Editing a minibinder against a phage tail protein

The starting design is a 75-residue minibinder that lays two helices against its target, a phage tail protein from Enterobacteriaceae.

Target sequence: MRHFTSNQVDTFLNAFGEPITYGESTFRAILDVRPVVIEGTEGLIEDEETFLSSKSIDISGLNLSIGSQLIVRGTDYTVYRIYNDLSGVIEIYIRVTIAGLIP

Starting design: QLSFFYSRRDQQYARHLFGIDMEPYPISDTSPAYDRLFDILLDFAEEVGKTKSEKKKLKLFLRAKSAFEETLRNQ

Predicted complex (target, then binder):
């Protein structure tokens, strides 16, 4: 398996990344959306995953965790999963924050 | 599960940049095609990063996408 080096990841972040706001800090990440099919209790469900890809070292000091709130393109998102395979790149799964949702 | 980019990160870049689903393209990482696709992605990112011209970025995109698709087709 071949990985991009740290400098090569920087090249991708420079070309395609965008600023992400977390509290008083900003970091660069590449925003992506992919379709997924999830097995539910009553069969297959089509859904989408929205995630940010960034260098682990660029965000290691920010204490990002599940439940953290980010601003992406002016919209509030909440982190629901973090995947770090220790390759130097981290995936941060996000969904739009819905405050005051009434059933 | 034997995709071109064994790593999710590599599949993500191909899909993000070109809209190409790599899942049906099981390419060995010892294949010349694998190295070619890796280089196409990197060269594209490097060239995009050197310019602010949206017109030039479009030219770079179309060239890179065509080379990527041709490499997949000819493996």

The binder's first helix makes many of the polar contacts: Arg8, Arg9 and Arg15 form salt bridges with target Glu91, Asp85 and Asp32, respectively. Its second helix covers a hydrophobic surface built around target Phe4, Phe12 and Phe16. All structures and changes in binding here come from computation, not measurement.

Each round edits the parent, meaning the best design so far. Residues belong to the binder unless marked as the target's.

Round 1. What does Arg15Gln do to the strength of the complex?

Result: It is predicted to weaken it. Arg15, on the first helix, pairs with target Asp32, hydrogen-bonds to the backbone of target Val33 and rests against target Arg34. The shorter, neutral glutamine holds no lasting contact. The binder also shifts, and Arg8 loses its links to target Glu91 and Tyr93.

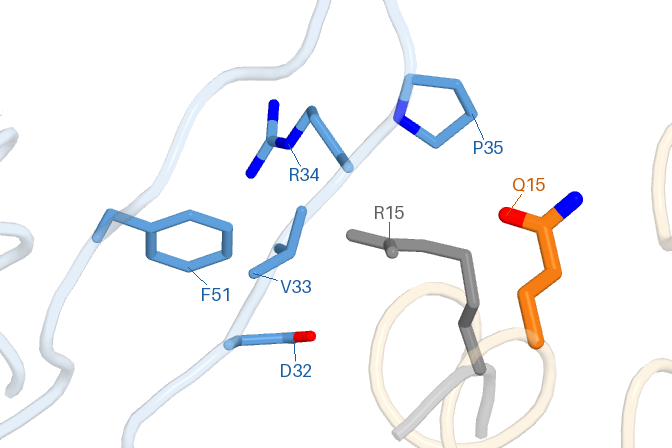
Arg15Gln, with the old side chain in gray, the new one in orange, and target residues including Asp32, Val33 and Arg34 in blue. Dashes in these pictures mark polar contacts in a single prediction; only those that persist from model to model count as bonds in the text.

Round 2. Do Phe38Tyr, Leu42Arg and Phe44Lys bring about stronger binding than the parent's?

Result: No, predicted binding weakens greatly. In the parent's second helix, Phe38 lies against target Arg2, His3 and Phe4, Leu42 against target Gln8, and Phe44 against target Phe16. The variant cannot be placed reliably on the target. New charges on a largely hydrophobic face are a plausible cause, but no edit can be singled out.

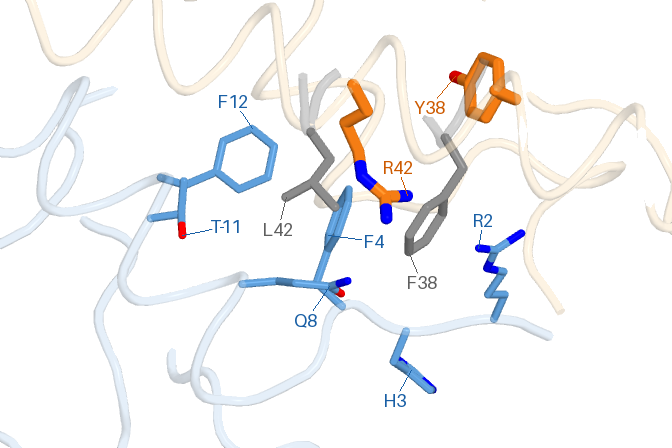
Phe38Tyr and Leu42Arg, overlaid on the parent's pose, near target Arg2, Phe4, Gln8 and Phe12.

Round 3. Does Leu41Trp make this binder stickier to the target?

Result: No, it is modelled as less sticky. Leu41, on the second helix, touches target Phe4 and Phe12. Tryptophan keeps only the latter contact, and the binder sits differently, which suggests that the double ring is too bulky for this space.

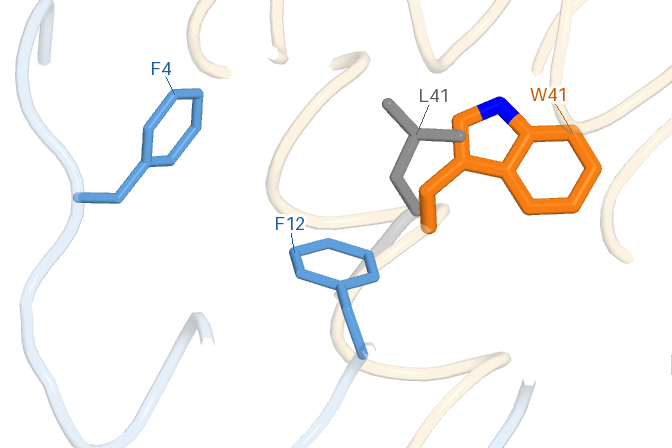
Leu41Trp beside target Phe4 and Phe12.

Round 4. Does Phe44Tyr strengthen binding to the target?

Result: Yes, it strengthens predicted binding, and the edit is carried forward. Either ring rests on target Phe16, so tyrosine preserves the aromatic contact while adding a hydroxyl. Elsewhere, Arg8 and Arg15 lose hydrogen bonds to the target, so the contacts do not explain the gain.

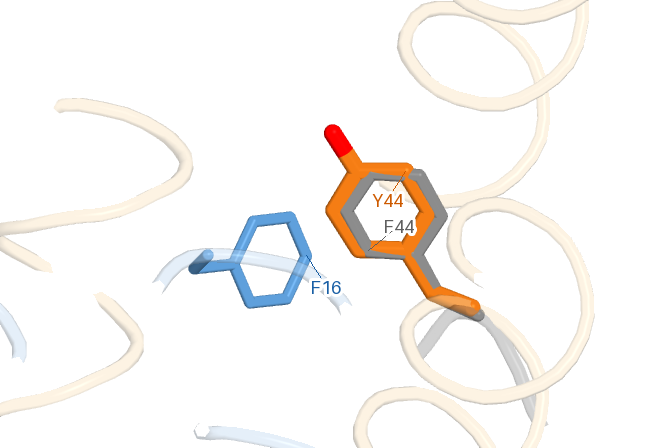
Phe44Tyr beside target Phe16.

Round 5. Does Phe38Met leave binding intact?

Result: Yes, and it is predicted to improve it, so Met38 joins the parent. Phenylalanine here spans target Met1 through Phe4, whereas methionine touches just target Arg2 and Phe4. Leu17 gains contact with target Phe12, while Leu41 loses target Phe4. A flexible hydrophobic chain may let the neighboring side chains settle better than a rigid ring does.

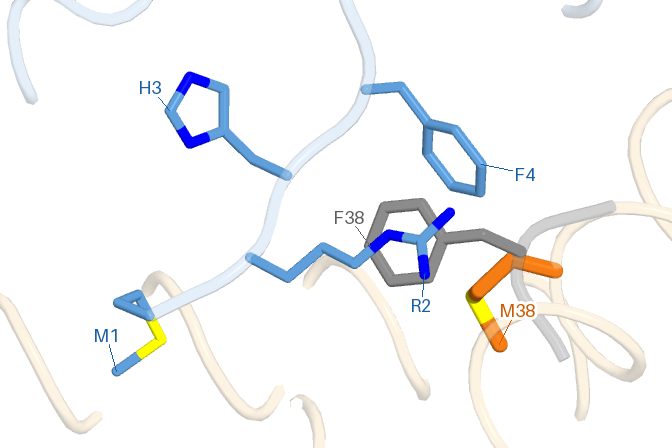
Phe38Met with target Met1, Arg2, His3 and Phe4.

Round 6. What happens to binding when the binder carries Arg15Glu?

Result: Binding is expected to deteriorate sharply. In this parent, Arg15 hydrogen-bonds to the backbone of target Val33. Glutamate cannot donate that bond and finds no stable partner, and the binder shifts. Since glutamine also fared poorly, arginine's reach and positive charge probably matter, and repulsion from target Asp32 may add to the cost.

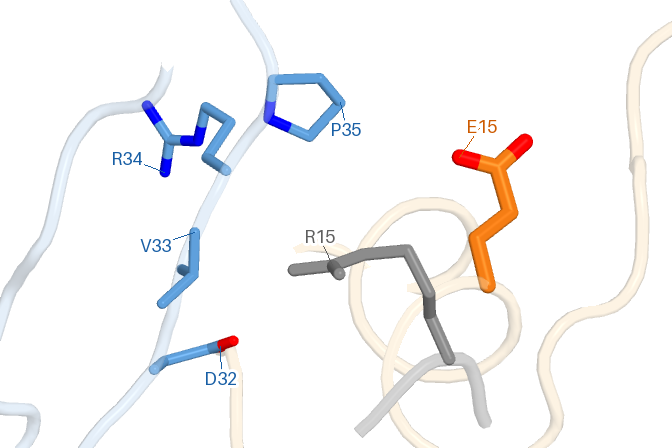
Arg15Glu with target Asp32, Val33, Arg34 and Pro35.

Round 7. What do Tyr34Arg, Leu42Ala and Tyr44Glu do to the strength of the complex?

Result: They weaken the modelled complex severely. Along the parent's second helix, Tyr34 meets target Arg2, Leu42 meets target Phe4, Gln8 and Phe12, and Tyr44 meets target Phe16. No dependable arrangement emerges for the variant. Like charges near target Arg2, lost packing at position 42 and an acid facing a ring could each contribute.

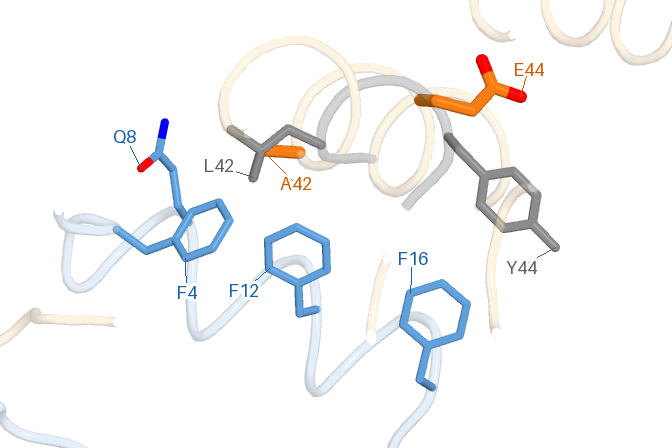
Leu42Ala and Tyr44Glu with target Phe4, Gln8, Phe12 and Phe16.

Round 8. Does Ala45Tyr bring about stronger binding than the parent's?

Result: No, computed binding is far weaker. The methyl group of Ala45, on the second helix, tucks against target Thr11, Phe12 and Phe16. Tyrosine probably cannot fit there, although the variant's placement is too uncertain to show a clash.

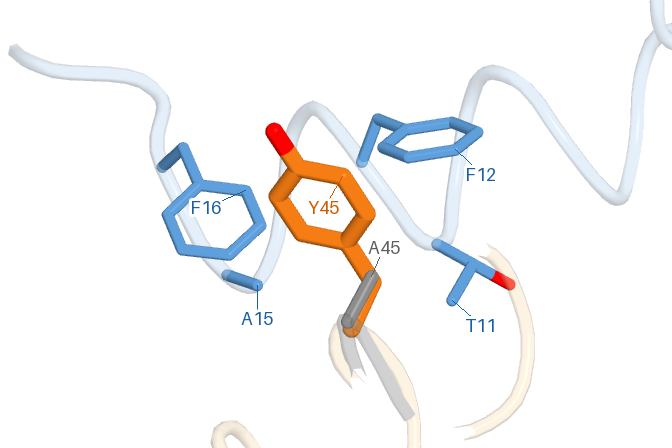
Ala45Tyr, overlaid on the parent's pose, with target Thr11, Phe12, Ala15 and Phe16.

Round 9. Does Tyr44Arg make the binder stickier?

Result: No, it is predicted to be much less sticky. Tyr44 lies against target Phe16, and with arginine the binder has no well-defined position. Phenylalanine and tyrosine both make this contact, which suggests that it suits an uncharged ring better than a flexible, charged chain.

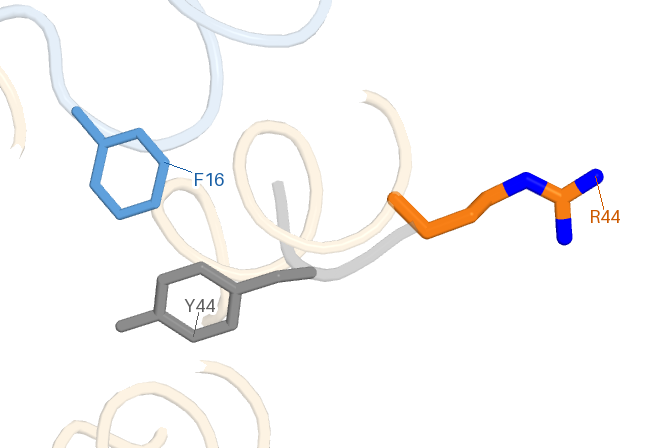
Tyr44Arg, overlaid on the parent's pose, beside target Phe16.

Round 10. Do Phe5His, Arg8Glu and Ala45Gly strengthen binding?

Result: No, predicted binding gets much weaker. In the parent, loop residue Phe5 only grazes target Arg34 and Tyr83, Arg8 has no lasting contact, and Ala45 nestles against target Thr11, Phe12 and Phe16. The variant's placement is unresolved. Glycine removes the methyl group and tends to loosen helices, and Glu8 might repel target Glu91, but these effects cannot be separated.

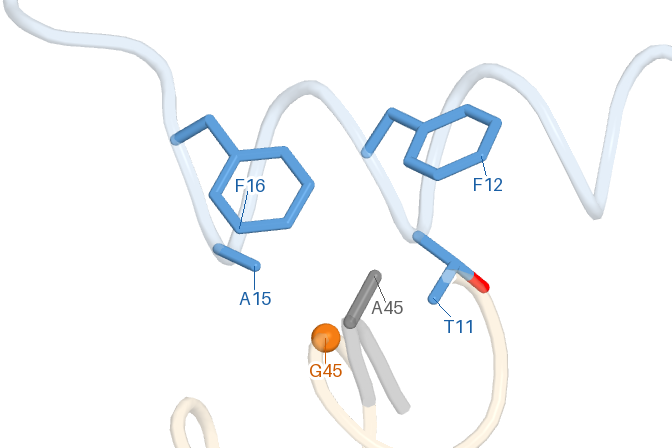
Ala45Gly with target Thr11, Phe12, Ala15 and Phe16.

Round 11. Do Phe5Ser, His16Lys and Gln75Asn leave binding intact?

Result: Yes, and computed binding improves, so all three are carried forward. On the first helix, Lys16 lies against target Ile30 and Asp32 as histidine does, but hydrogen-bonds to the backbone of target Leu31 instead of to target Asp32. Ser5 brushes target Met1 rather than target Arg34 and Tyr83, and position 75 has no regular partner before or after. The binder shifts, with Arg8 gaining a salt bridge to target Glu91 and Arg9 losing its bridge to target Asp85. The credit belongs to the edits as a set.

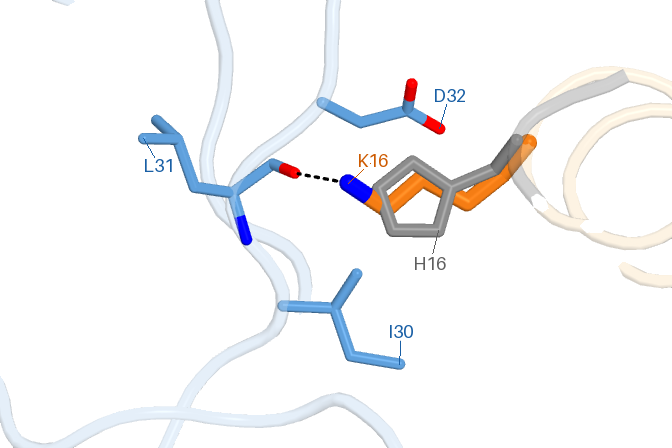
His16Lys with target Ile30, Leu31 and Asp32.

Round 12. What happens to binding when the binder carries Lys16Gln?

Result: Binding is expected to deteriorate greatly. Glutamine touches and hydrogen-bonds to target Asp32, but gives up target Ile30 and the backbone bond to target Leu31. Salt bridges gained by Arg9 and Arg15 do not compensate. Lysine's long carbon chain and positive tip may suit a spot where hydrophobic and acidic residues sit together.

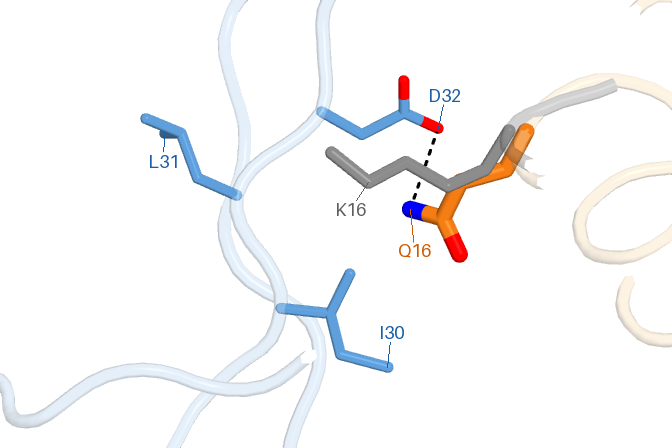
Lys16Gln with target Ile30, Leu31 and Asp32.

Round 13. What does Leu42Val do to the strength of the complex?

Result: It lowers the predicted strength. Valine still reaches target Phe4, Gln8 and Phe12, and contacts elsewhere are both gained and lost, so they offer no clear explanation. Being shorter and branched close to the backbone, valine may pack less snugly and suit the helix less well.

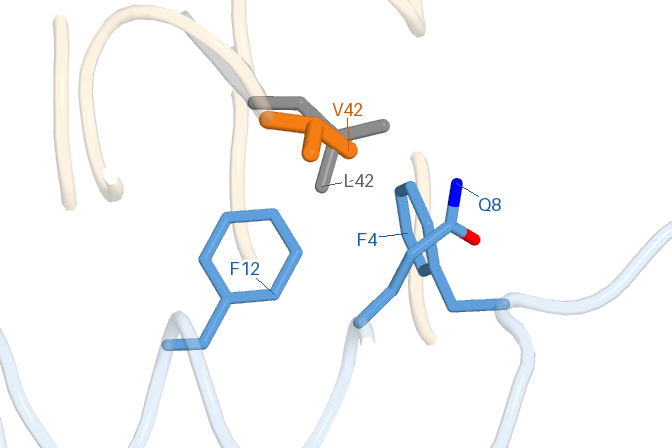
Leu42Val with target Phe4, Gln8 and Phe12.

Round 14. Does Glu47Gln bring about stronger binding than the parent's?

Result: No, modelled binding weakens greatly. Neither side chain at this second-helix position keeps contact with the target. Elsewhere, Ser7, Arg8 and Arg9 lose some packing, while Arg9 regains its bridge to target Asp85. Removing the charge may act indirectly, but the contacts do not account for so large a loss.

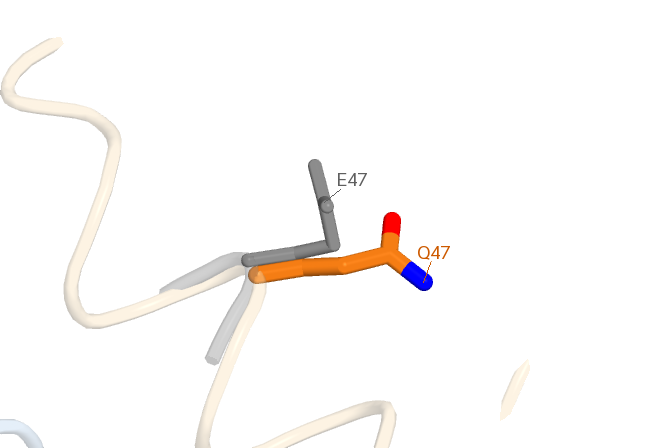
Glu47Gln, with no target residue near enough to be drawn.

Round 15. Does Gln12Leu make the binder stickier?

Result: No, it is computed to be far less sticky. Gln12, on the first helix, hydrogen-bonds to target Asp32 and Ser53 while leaning on target Phe51. Leucine keeps the contact with the ring but cannot form those bonds, probably leaving polar target groups facing a greasy side chain.

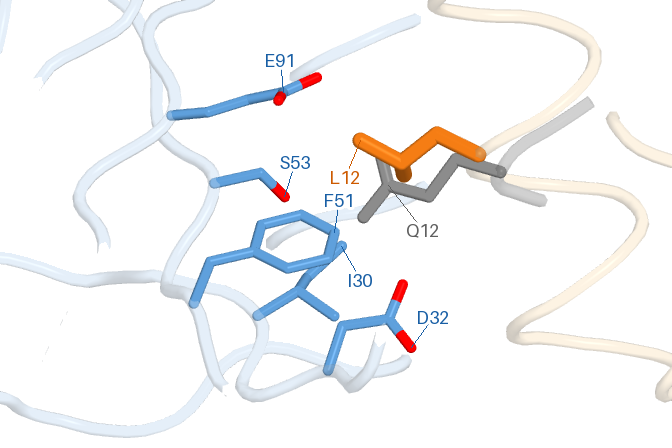
Gln12Leu among target residues including Asp32, Phe51 and Ser53.

Round 16. Does Tyr44Glu strengthen binding to the target?

Result: No, predicted binding gets far weaker. The ring that rests on target Phe16 is gone, and no trustworthy bound arrangement appears. Both charges have now fared badly here, pointing to a need for an uncharged, probably aromatic, side chain. This edit alone may have been enough to cause the loss in round 7, though that parent differed.

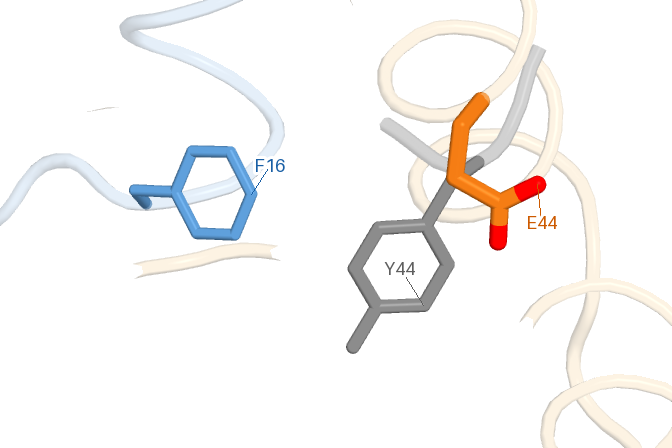
Tyr44Glu beside target Phe16.

Round 17. Do Asp10Asn, Arg15Tyr and Leu42Asn leave binding intact?

Result: No, they are predicted to impair it severely. In the parent, Asp10 on the first helix skims target Arg2 and Phe4, Arg15 lies against target Pro35, and Leu42 contacts target Phe4, Gln8 and Phe12. The variant cannot be positioned with confidence. A polar residue at 42 and the loss of Arg15 are both plausible causes, but neither is isolated.

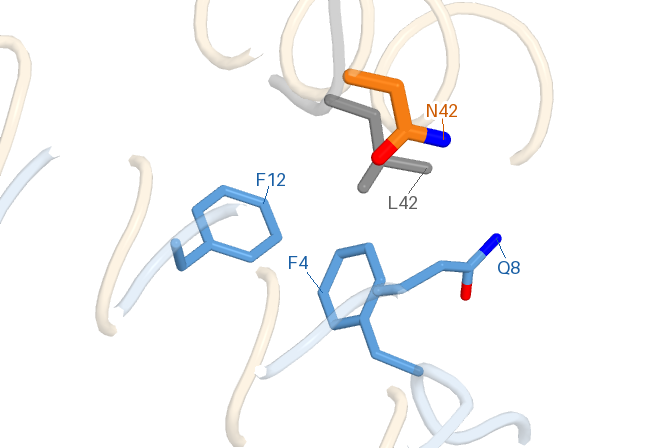
Leu42Asn, overlaid on the parent's pose, with target Phe4, Gln8 and Phe12.

The best design overall comes from round 11. It carries Phe5Ser, His16Lys, Phe38Met, Phe44Tyr and Gln75Asn, its interface is modelled with confidence, and its predicted binding is far better than the starting design's.

Final design: QLSFSYSRRDQQYARKLFGIDMEPYPISDTSPAYDRLMDILLDYAEEVGKTKSEKKKLKLFLRAKSAFEETLRNN

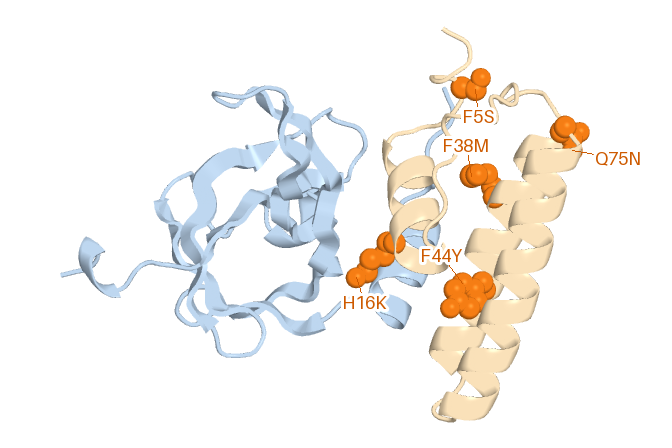
The whole final complex, with the target in pale blue, the binder in pale orange, and side chains that differ from the start as orange spheres.

The predictions favor a binder whose second helix presents a close-fitting, largely hydrophobic face to target Phe4, Phe12 and Phe16. That means flexible methionine at 38, leucines at 41 and 42, an aromatic ring at 44, preferably tyrosine, and small alanine at 45. Tyr13 and Leu17 cover the same patch from the first helix, though neither was varied.

Around target Asp32, the predictions favor long side chains that can donate hydrogen bonds: glutamine at 12, arginine at 15 and lysine at 16. Nearby, Arg8 and Arg9 pair with target Glu91 in the final model. The edits to avoid, on these predictions, are added bulk at 41 or 45, either charge at 44, a shorter side chain at 42, leucine at 12, and swapping Arg15 or Lys16 for glutamine or Arg15 for glutamate. They also favor keeping Glu47, even though it has no lasting contact with the target.